User: Which surface of the flagellar secretion chaperone FliS does this 70-residue minibinder cover?

Target: MASYANRAASAYKTLGVETAAMSASPHQLIVLLFDGARSALGRAQWAISQSDQAGKGQALSKAIDIIELGLRAALDIERGGEIAERLDALYDYMTRTLIRANIKSDTALIAQVDTLLDDIGSAWKQIGNVPSMPSVAAPQPVSSLQQA

Starting binder: MTKSERRFAEFLERIRSGGGYTARDFAREIVDELFDEAEKNPDALSKLVSRLFKEPGKRRKVFKRLLEDL

Computed backbone of the complex, before any changes:
């Protein structure tokens, strides 16, 4: 019984990321991308504090990838209208700023982008949680990235 | 010029021409628009990111890669 439960828990962890990508709503995936990008920015700031140039470059490249390949790529400019166009422009500004931050090892530029991600990401989370819908019984995926 | 390039140019011009207008001000305007649209249309956010539904196989593979390397 305990051995079976432990193997079930291990199998659950192995499926975690792929299952989340397959089962999460578009809203939940976007939340995960915001939290993931901010986590990568935190790692970049840590790497700079440790004089770890390779770690900084890897972390900033990760944040840029999440913003470009995740957040920007998810936007439907044609259906999303002016809001989507403005989001796309803001994401472009973010990645250009992170490129400069990488060149200069500039934590103030990293913090500026982190603040922008927090502003948009917090709004995204709030809209998804309000108002609570009394319909579907299916549980929403637990997001470990909400603690970022 | 793409729509994104036009919006980016408009954004930069406002920063240059406005006394103290910042990227955070631009973000806050977007936030206000998001809340306003969501209040009017419960599908507002899904419209913004509907590409996730159009190409689920490609987006799933990319999102898996992006999220695994956190």
């Amino acid at each position: 019984m305990a051995s079976y439960a432990n193997r079930a828990a291990s199998a659950y962890k192995t499926l975690g990321v792929e299952t989340a990508a397959m089962s999460a709503s578009p809203h939940q995936l976007i939340v995960l991308l915001f939290d993931g990008a901010r986590s990568a920015l935190g790692r970049a700031q840590w790497a700079i504090s440790q004089s770890d140039q390779a770690g900084k470059g890897q972390a900033l490249s990760k944040a840029i990838d999440i913003i470009e390949l995740g957040l920007r790529a998810a936007l439907d400019i044609e259906r999303g209208g002016e809001i989507a166009e403005r989001l796309d422009a803001l994401y472009d500004y973010m990645t250009r700023t992170l490129i400069r931050a990488n060149i200069k090892s500039d934590t103030a530029l990293i913090a500026q982008v982190d603040t922008l991600l927090d502003d948009i990401g917090s709004a995204w989370k709030q809209i998804g949680n309000v108002p609570s819908m009394p319909s579907v019984a299916a549980p929403q995926p637990v997001s470990s990235l909400q603690q970022a | 010029m793409t729509k994104s390039e036009r919006r980016f140019a408009e954004f930069l011009e406002r920063i240059r021409s406005g006394g103290g207008y910042t990227a955070r001000d631009f973000a806050r305007e977007i936030v206000d628009e998001l809340f306003d649209e969501a209040e009017k249309n419960p599908d507002a956010l899904s419209k913004l990111v509907s590409r996730l539904f159009k190409e689920p196989g490609k987006r799933r593979k990319v999102f898996k890669r992006l999220l695994e390397d956190l």

Advisor: A broad, mostly helical surface. Binder helices 1 and 2 lie against the target's E82 to R96 and T115 to I127, helix 3 sits by its A74 and W124, and helix 4 by its L29 and I66. All structures and outcomes here are computed predictions for the interface, not measurements. Changes are always in the binder, and the residues they touch are the target's. Each mutant is compared with the best so far, the working design.

User: Take L34Y, K54T and D69P. L34, in helix 2, touches I83; in the loops, K54 pairs with D76 and D69 grazes R43. True or false: predicted binding stays about equal?

Advisor: False; it is predicted to be worse. Y34 reaches more residues, including L87, I120 and W124, but T54 and P69 make no steady contact. The lost salt bridge or an awkwardly large tyrosine could be responsible.

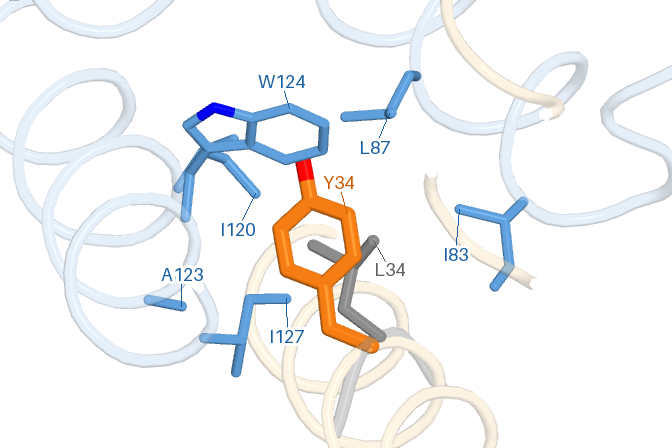
L34Y near the target's I83, L87, I120 and W124, with the old side chain gray, the new one orange and target residues blue. Only one of the repeated predictions is pictured each time, with dashes for its possible hydrogen bonds; the text counts only contacts that most of the models share.

User: Do I15L in helix 1 and E68R in the final loop favor binding? Neither old residue has a steady contact.

Advisor: They favor it in the prediction, and both enter the working design. L15 brushes Y93, R68 has no steady partner, and the binder's L66 and L67 gain contact with L33. That added hydrophobic packing may help, though the link to either change is unclear.

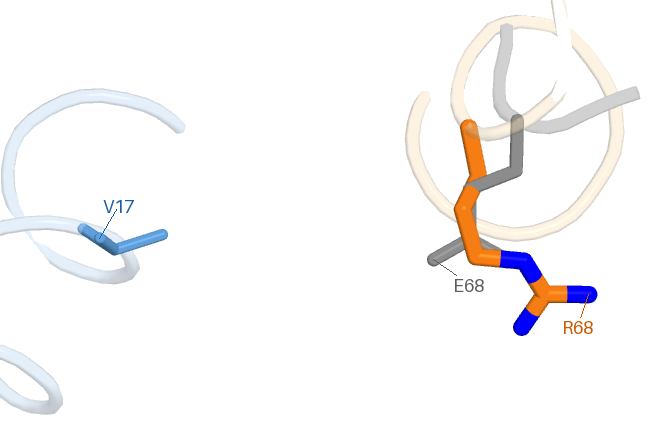
E68R beside the target's V17.

User: What is expected of I30Y with L52Y? The binder's I30, in helix 2, rests on R86, L87, L90 and I120; L52, in helix 3, on A74.

Advisor: Probably much diminished binding. Y30 loses L87 and I120, while Y52 shifts to G80 and I83 and forms a backbone hydrogen bond with D76. Tyrosine may be too bulky and polar for the isoleucine's hydrophobic site.

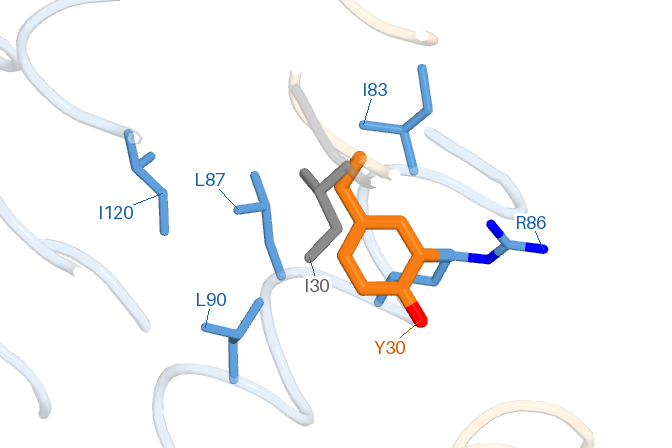
I30Y among the target's I83, R86, L87, L90 and I120.

User: Would K47E with F63A loosen the grip? K47, in helix 3, skims D76, R79 and G80; F63, in helix 4, meets A21 and L29.

Advisor: No, the modelled grip stays about the same, so neither is kept. E47 has no steady contact, and A63 touches L29 and L33. A small nonpolar side chain seems to suffice there.

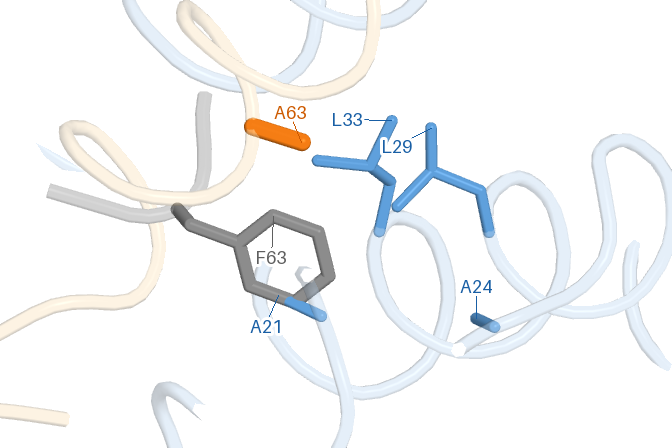
F63A near the target's A21, L29 and L33.

User: Would R24I, E29M and V31M, all in helix 2, strengthen binding? R24 lies on T115 and L116 and forms a salt bridge with D119, E29 grazes R86, and V31 touches I120 and A123.

Advisor: No, it is predicted to weaken. M31 adds W124 and M29 finds no steady partner. I24 keeps T115 and L116 but cannot pair with D119, a plausible cause of the decline.

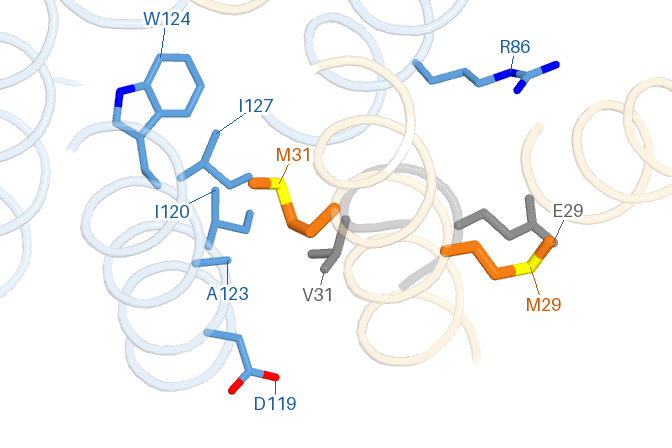
V31M and E29M with the target's R86, I120, A123 and W124.

User: What happens to affinity with L15M, A27R and F63G? L15 brushes Y93, A27 in helix 2 lightly meets L90, L116, D119 and I120, and F63 contacts A21 and L29.

Advisor: Predicted affinity falls sharply, although M15 settles on Y93 and R27 forms a salt bridge with D119. G63 only grazes A21. Glycine may destabilize helix 4 where alanine did not, or arginine may crowd a tight spot.

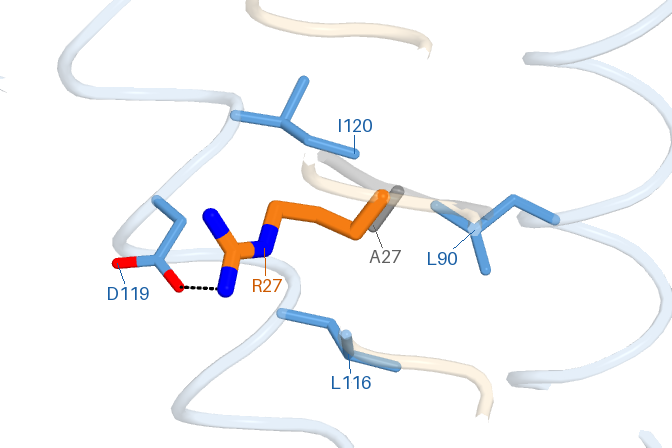
A27R against the target's L90, L116, D119 and I120.

User: In helix 2, F26 covers R86, A89 and L90, and L34 touches I83. True or false: F26M with L34D binds about as well as the working design?

Advisor: False; predicted binding is far worse. M26 keeps only R86. D34 forms a salt bridge with R86, but puts a charge against hydrophobic I83. That and the missing aromatic ring probably outweigh the new pairing.

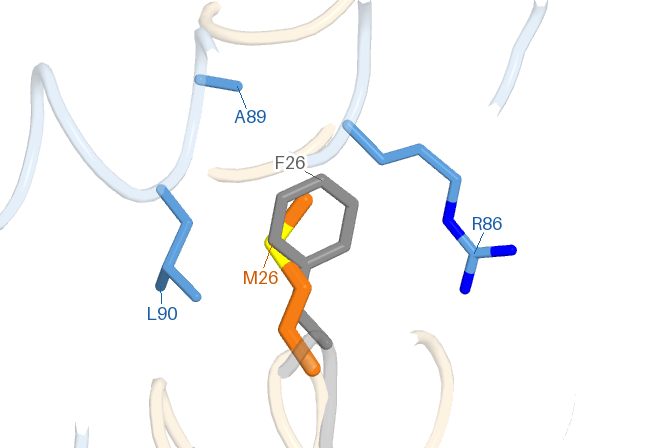
F26M beside the target's R86, A89 and L90.

User: Do L45A, K47E and L70V favor or disfavor binding? L45, in helix 3, meets W124 and I127, K47 skims D76, R79 and G80, and the terminal L70 rests on G36.

Advisor: Neither, by the prediction. The binder shifts: A45 keeps only I127, E47 has no steady contact, and V70 adds K62. New contacts from helix 3 to H27 and R79 may offset the losses.

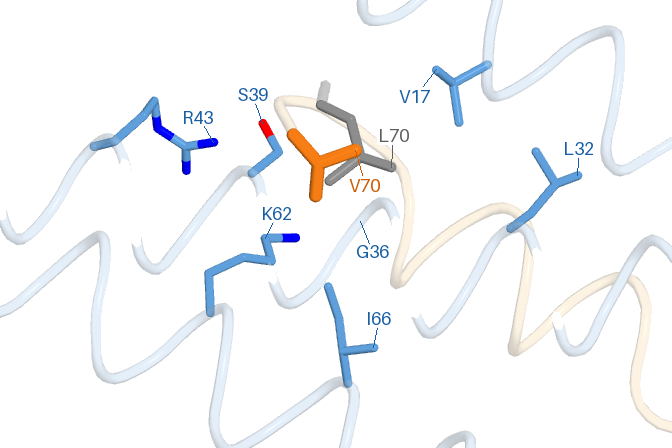
L70V near the target's G36 and K62.

User: What is the expected outcome of F35W, F53V and L66I? F35, in helix 2, covers A123, Q126 and I127; loop residue F53 touches P26; L66, in helix 4, meets L33, D65, I66 and L69.

Advisor: Probably unchanged binding. W35 retains Q126 and I127, V53 just reaches P26, and the new isoleucine holds all but D65, along with its backbone hydrogen bond to K62. Similar chemistry at 35 and 66 apparently preserves enough packing.

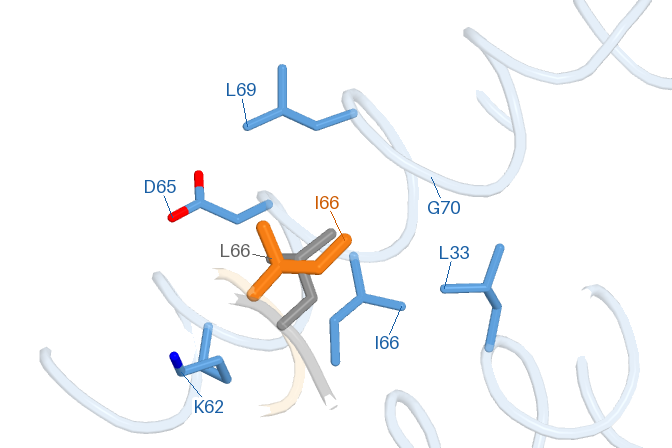
L66I among the target's L33, K62, I66 and L69.

User: Would R7W with A23V lose grip? R7, in helix 1, pairs with E82 and E85 but sits near the like-charged R86; A23, in helix 2, touches Y93 and L116.

Advisor: No, the computed grip is about the same. W7 lies against E82 and R86, and V23 keeps both partners. Added packing and relief from repulsion may balance the lost salt bridges.

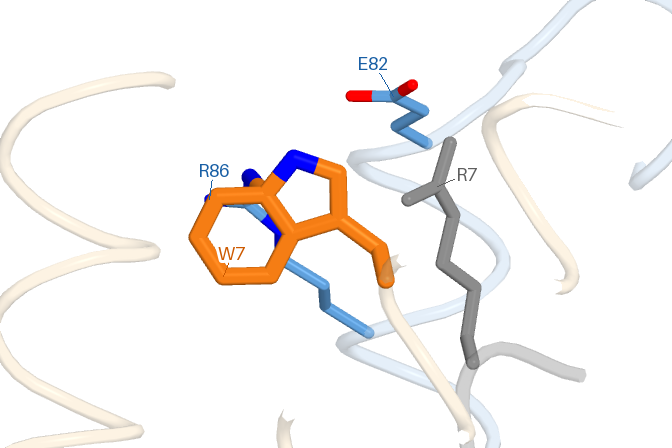
R7W beside the target's E82 and R86, with the old binder laid onto the new pose.

User: Would binding get stronger with R24A, F26N and L70F? R24 pairs with D119 beside T115 and L116, F26 covers R86, A89 and L90, and L70 touches G36.

Advisor: No, it is expected to weaken. The binder moves, leaving A24 grazing L116 and F70 grazing R43 and K62. N26 hydrogen-bonds to R86 but gives up A89 and L90. Those bonds probably cannot replace both the ring and the salt bridge.

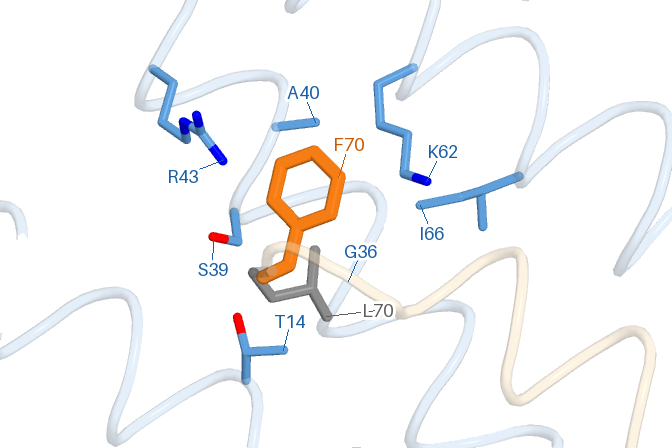
L70F near the target's G36, R43 and K62.

User: What happens to affinity with L15M and V49T? L15 brushes Y93, and V49, in helix 3, touches the target's I30, A74 and W124.

Advisor: Predicted affinity holds steady. Both keep their partners, and threonine's valine-like shape likely preserves the fit. This also suggests L15M was not behind the earlier drop.

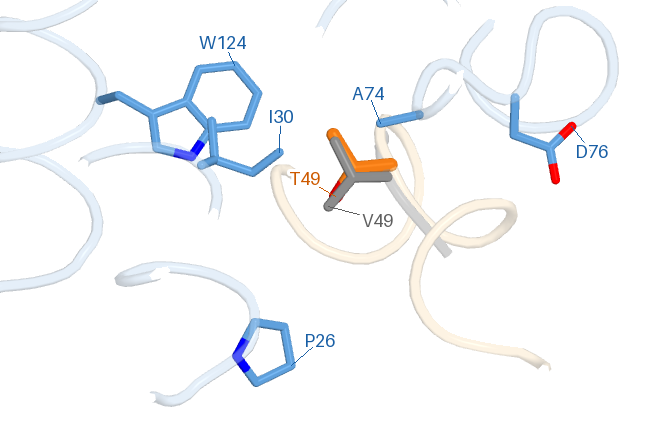
V49T among the target's I30, A74 and W124.

User: Consider S17E, F26W and S46E. The serines, in helices 1 and 3, lack steady contacts, while F26 covers R86, A89 and L90. True or false: binding stays about equal?

Advisor: False; it is predicted to improve, and all three join the working design. The binder shifts, and W26 lies on R86 and L90 while hydrogen-bonding to the R86 backbone. Tryptophan offers both a broad ring and a donor, a plausible advantage, although the glutamates could contribute despite having no steady contacts.

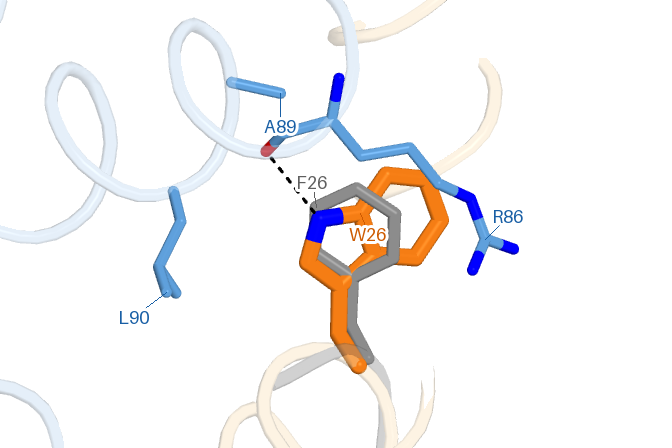
F26W beside the target's R86, A89 and L90.

User: Do L34Y, R59L and L66V favor binding? L34 now touches I83 and W124. In helix 4, R59 rests on A74 and hydrogen-bonds to the A73 backbone, and L66 meets D65, I66 and L69.

Advisor: They strongly disfavor it in the model. Y34 loses W124, V66 loses D65, and L59 trades its hydrogen bond for the target's P26, L29 and I30. The binder's own I30 leaves L90 and I120, perhaps because the tyrosine displaces helix 2.

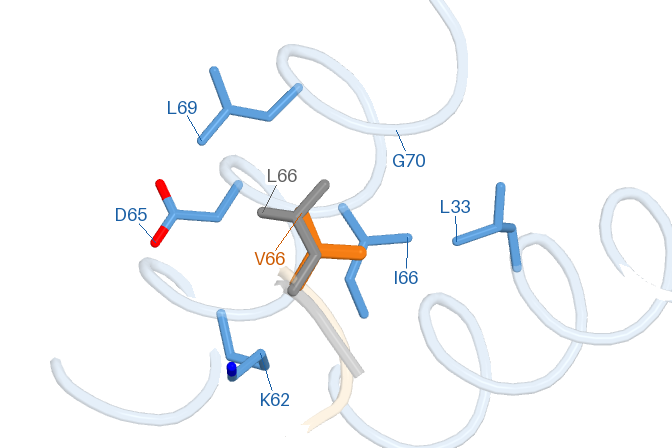
L66V among the target's K62, D65, I66 and L69.

User: What is expected of F35L with E55F? F35 covers A123, Q126 and I127, and loop residue E55 has no steady contact.

Advisor: Probably far weaker binding. L35 loses A123, and F55 finds no steady partner. Tryptophan also lost A123 without harm, so the contacts do not explain this. Position 35 may need an aromatic ring, or the loop may suit phenylalanine poorly.

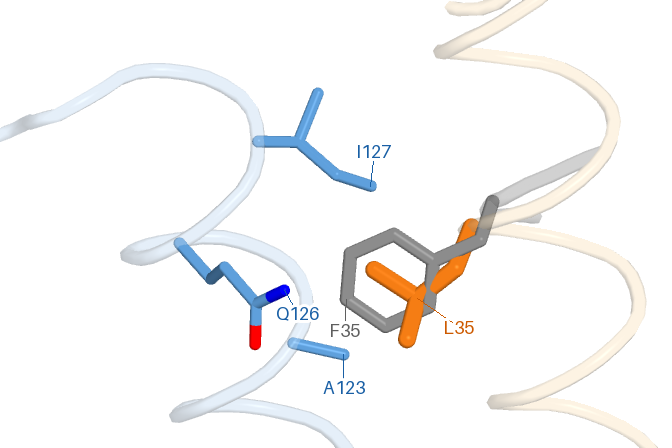
F35L against the target's A123, Q126 and I127.

User: Would R24L, E29D and L34A loosen the grip? R24 pairs with D119, E29 now pairs with R86, and L34 touches I83 and W124.

Advisor: Yes, the predicted grip loosens greatly. L24 touches L116 and D119 without a charge, the shorter D29 only grazes R86, and A34 hardly reaches I83 and I127. Helix 2 loses two salt bridges and hydrophobic bulk together, which likely explains it.

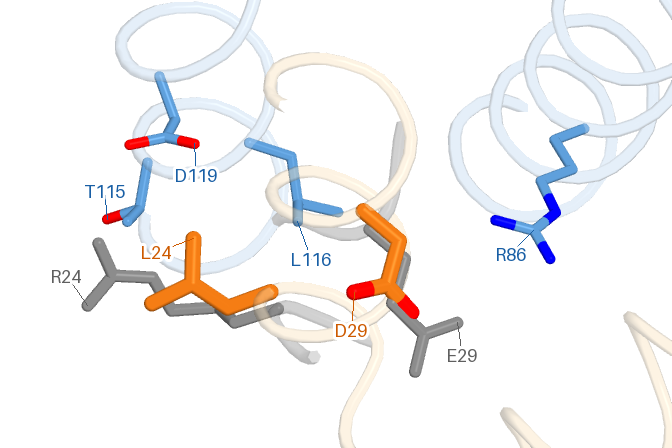
R24L and E29D with the target's R86, T115, L116 and D119.

User: Which design comes out best, and what does this target want?

Advisor: The one carrying I15L, S17E, F26W, S46E and E68R. It has a confidently modelled interface and is predicted to bind far better than the start.

Final binder: MTKSERRFAEFLERLREGGGYTARDWAREIVDELFDEAEKNPDALEKLVSRLFKEPGKRRKVFKRLLRDL

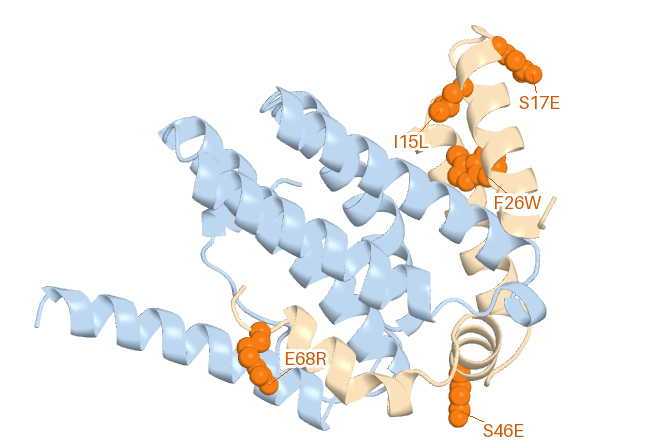
The final complex, with the target pale blue, the binder pale orange and side chains that differ from the start as orange spheres.

Changes came in groups, so single positions are judged by inference, but the predictions favor an interface carried by helix 2. They favor a large aromatic at binder position 26, ideally tryptophan, over R86 and L90; isoleucine at 30 against L87 and I120; leucine at 34 against I83 and W124; and an aromatic at 35 by Q126 and I127. Arginine at 24 pairs with D119, and every mutant replacing it fares worse.

Helix 4 adds nonpolar packing, with leucine or isoleucine at 66, while the binder's R68 ends up paired with the target's E18. Positions 7, 45, 47 and 49 appear more forgiving. The predictions argue against tyrosine at 30 or 34, charged or tiny residues at 34, and possibly arginine at 27 or glycine at 63. They do not favor trading hydrophobic fit for a new salt bridge.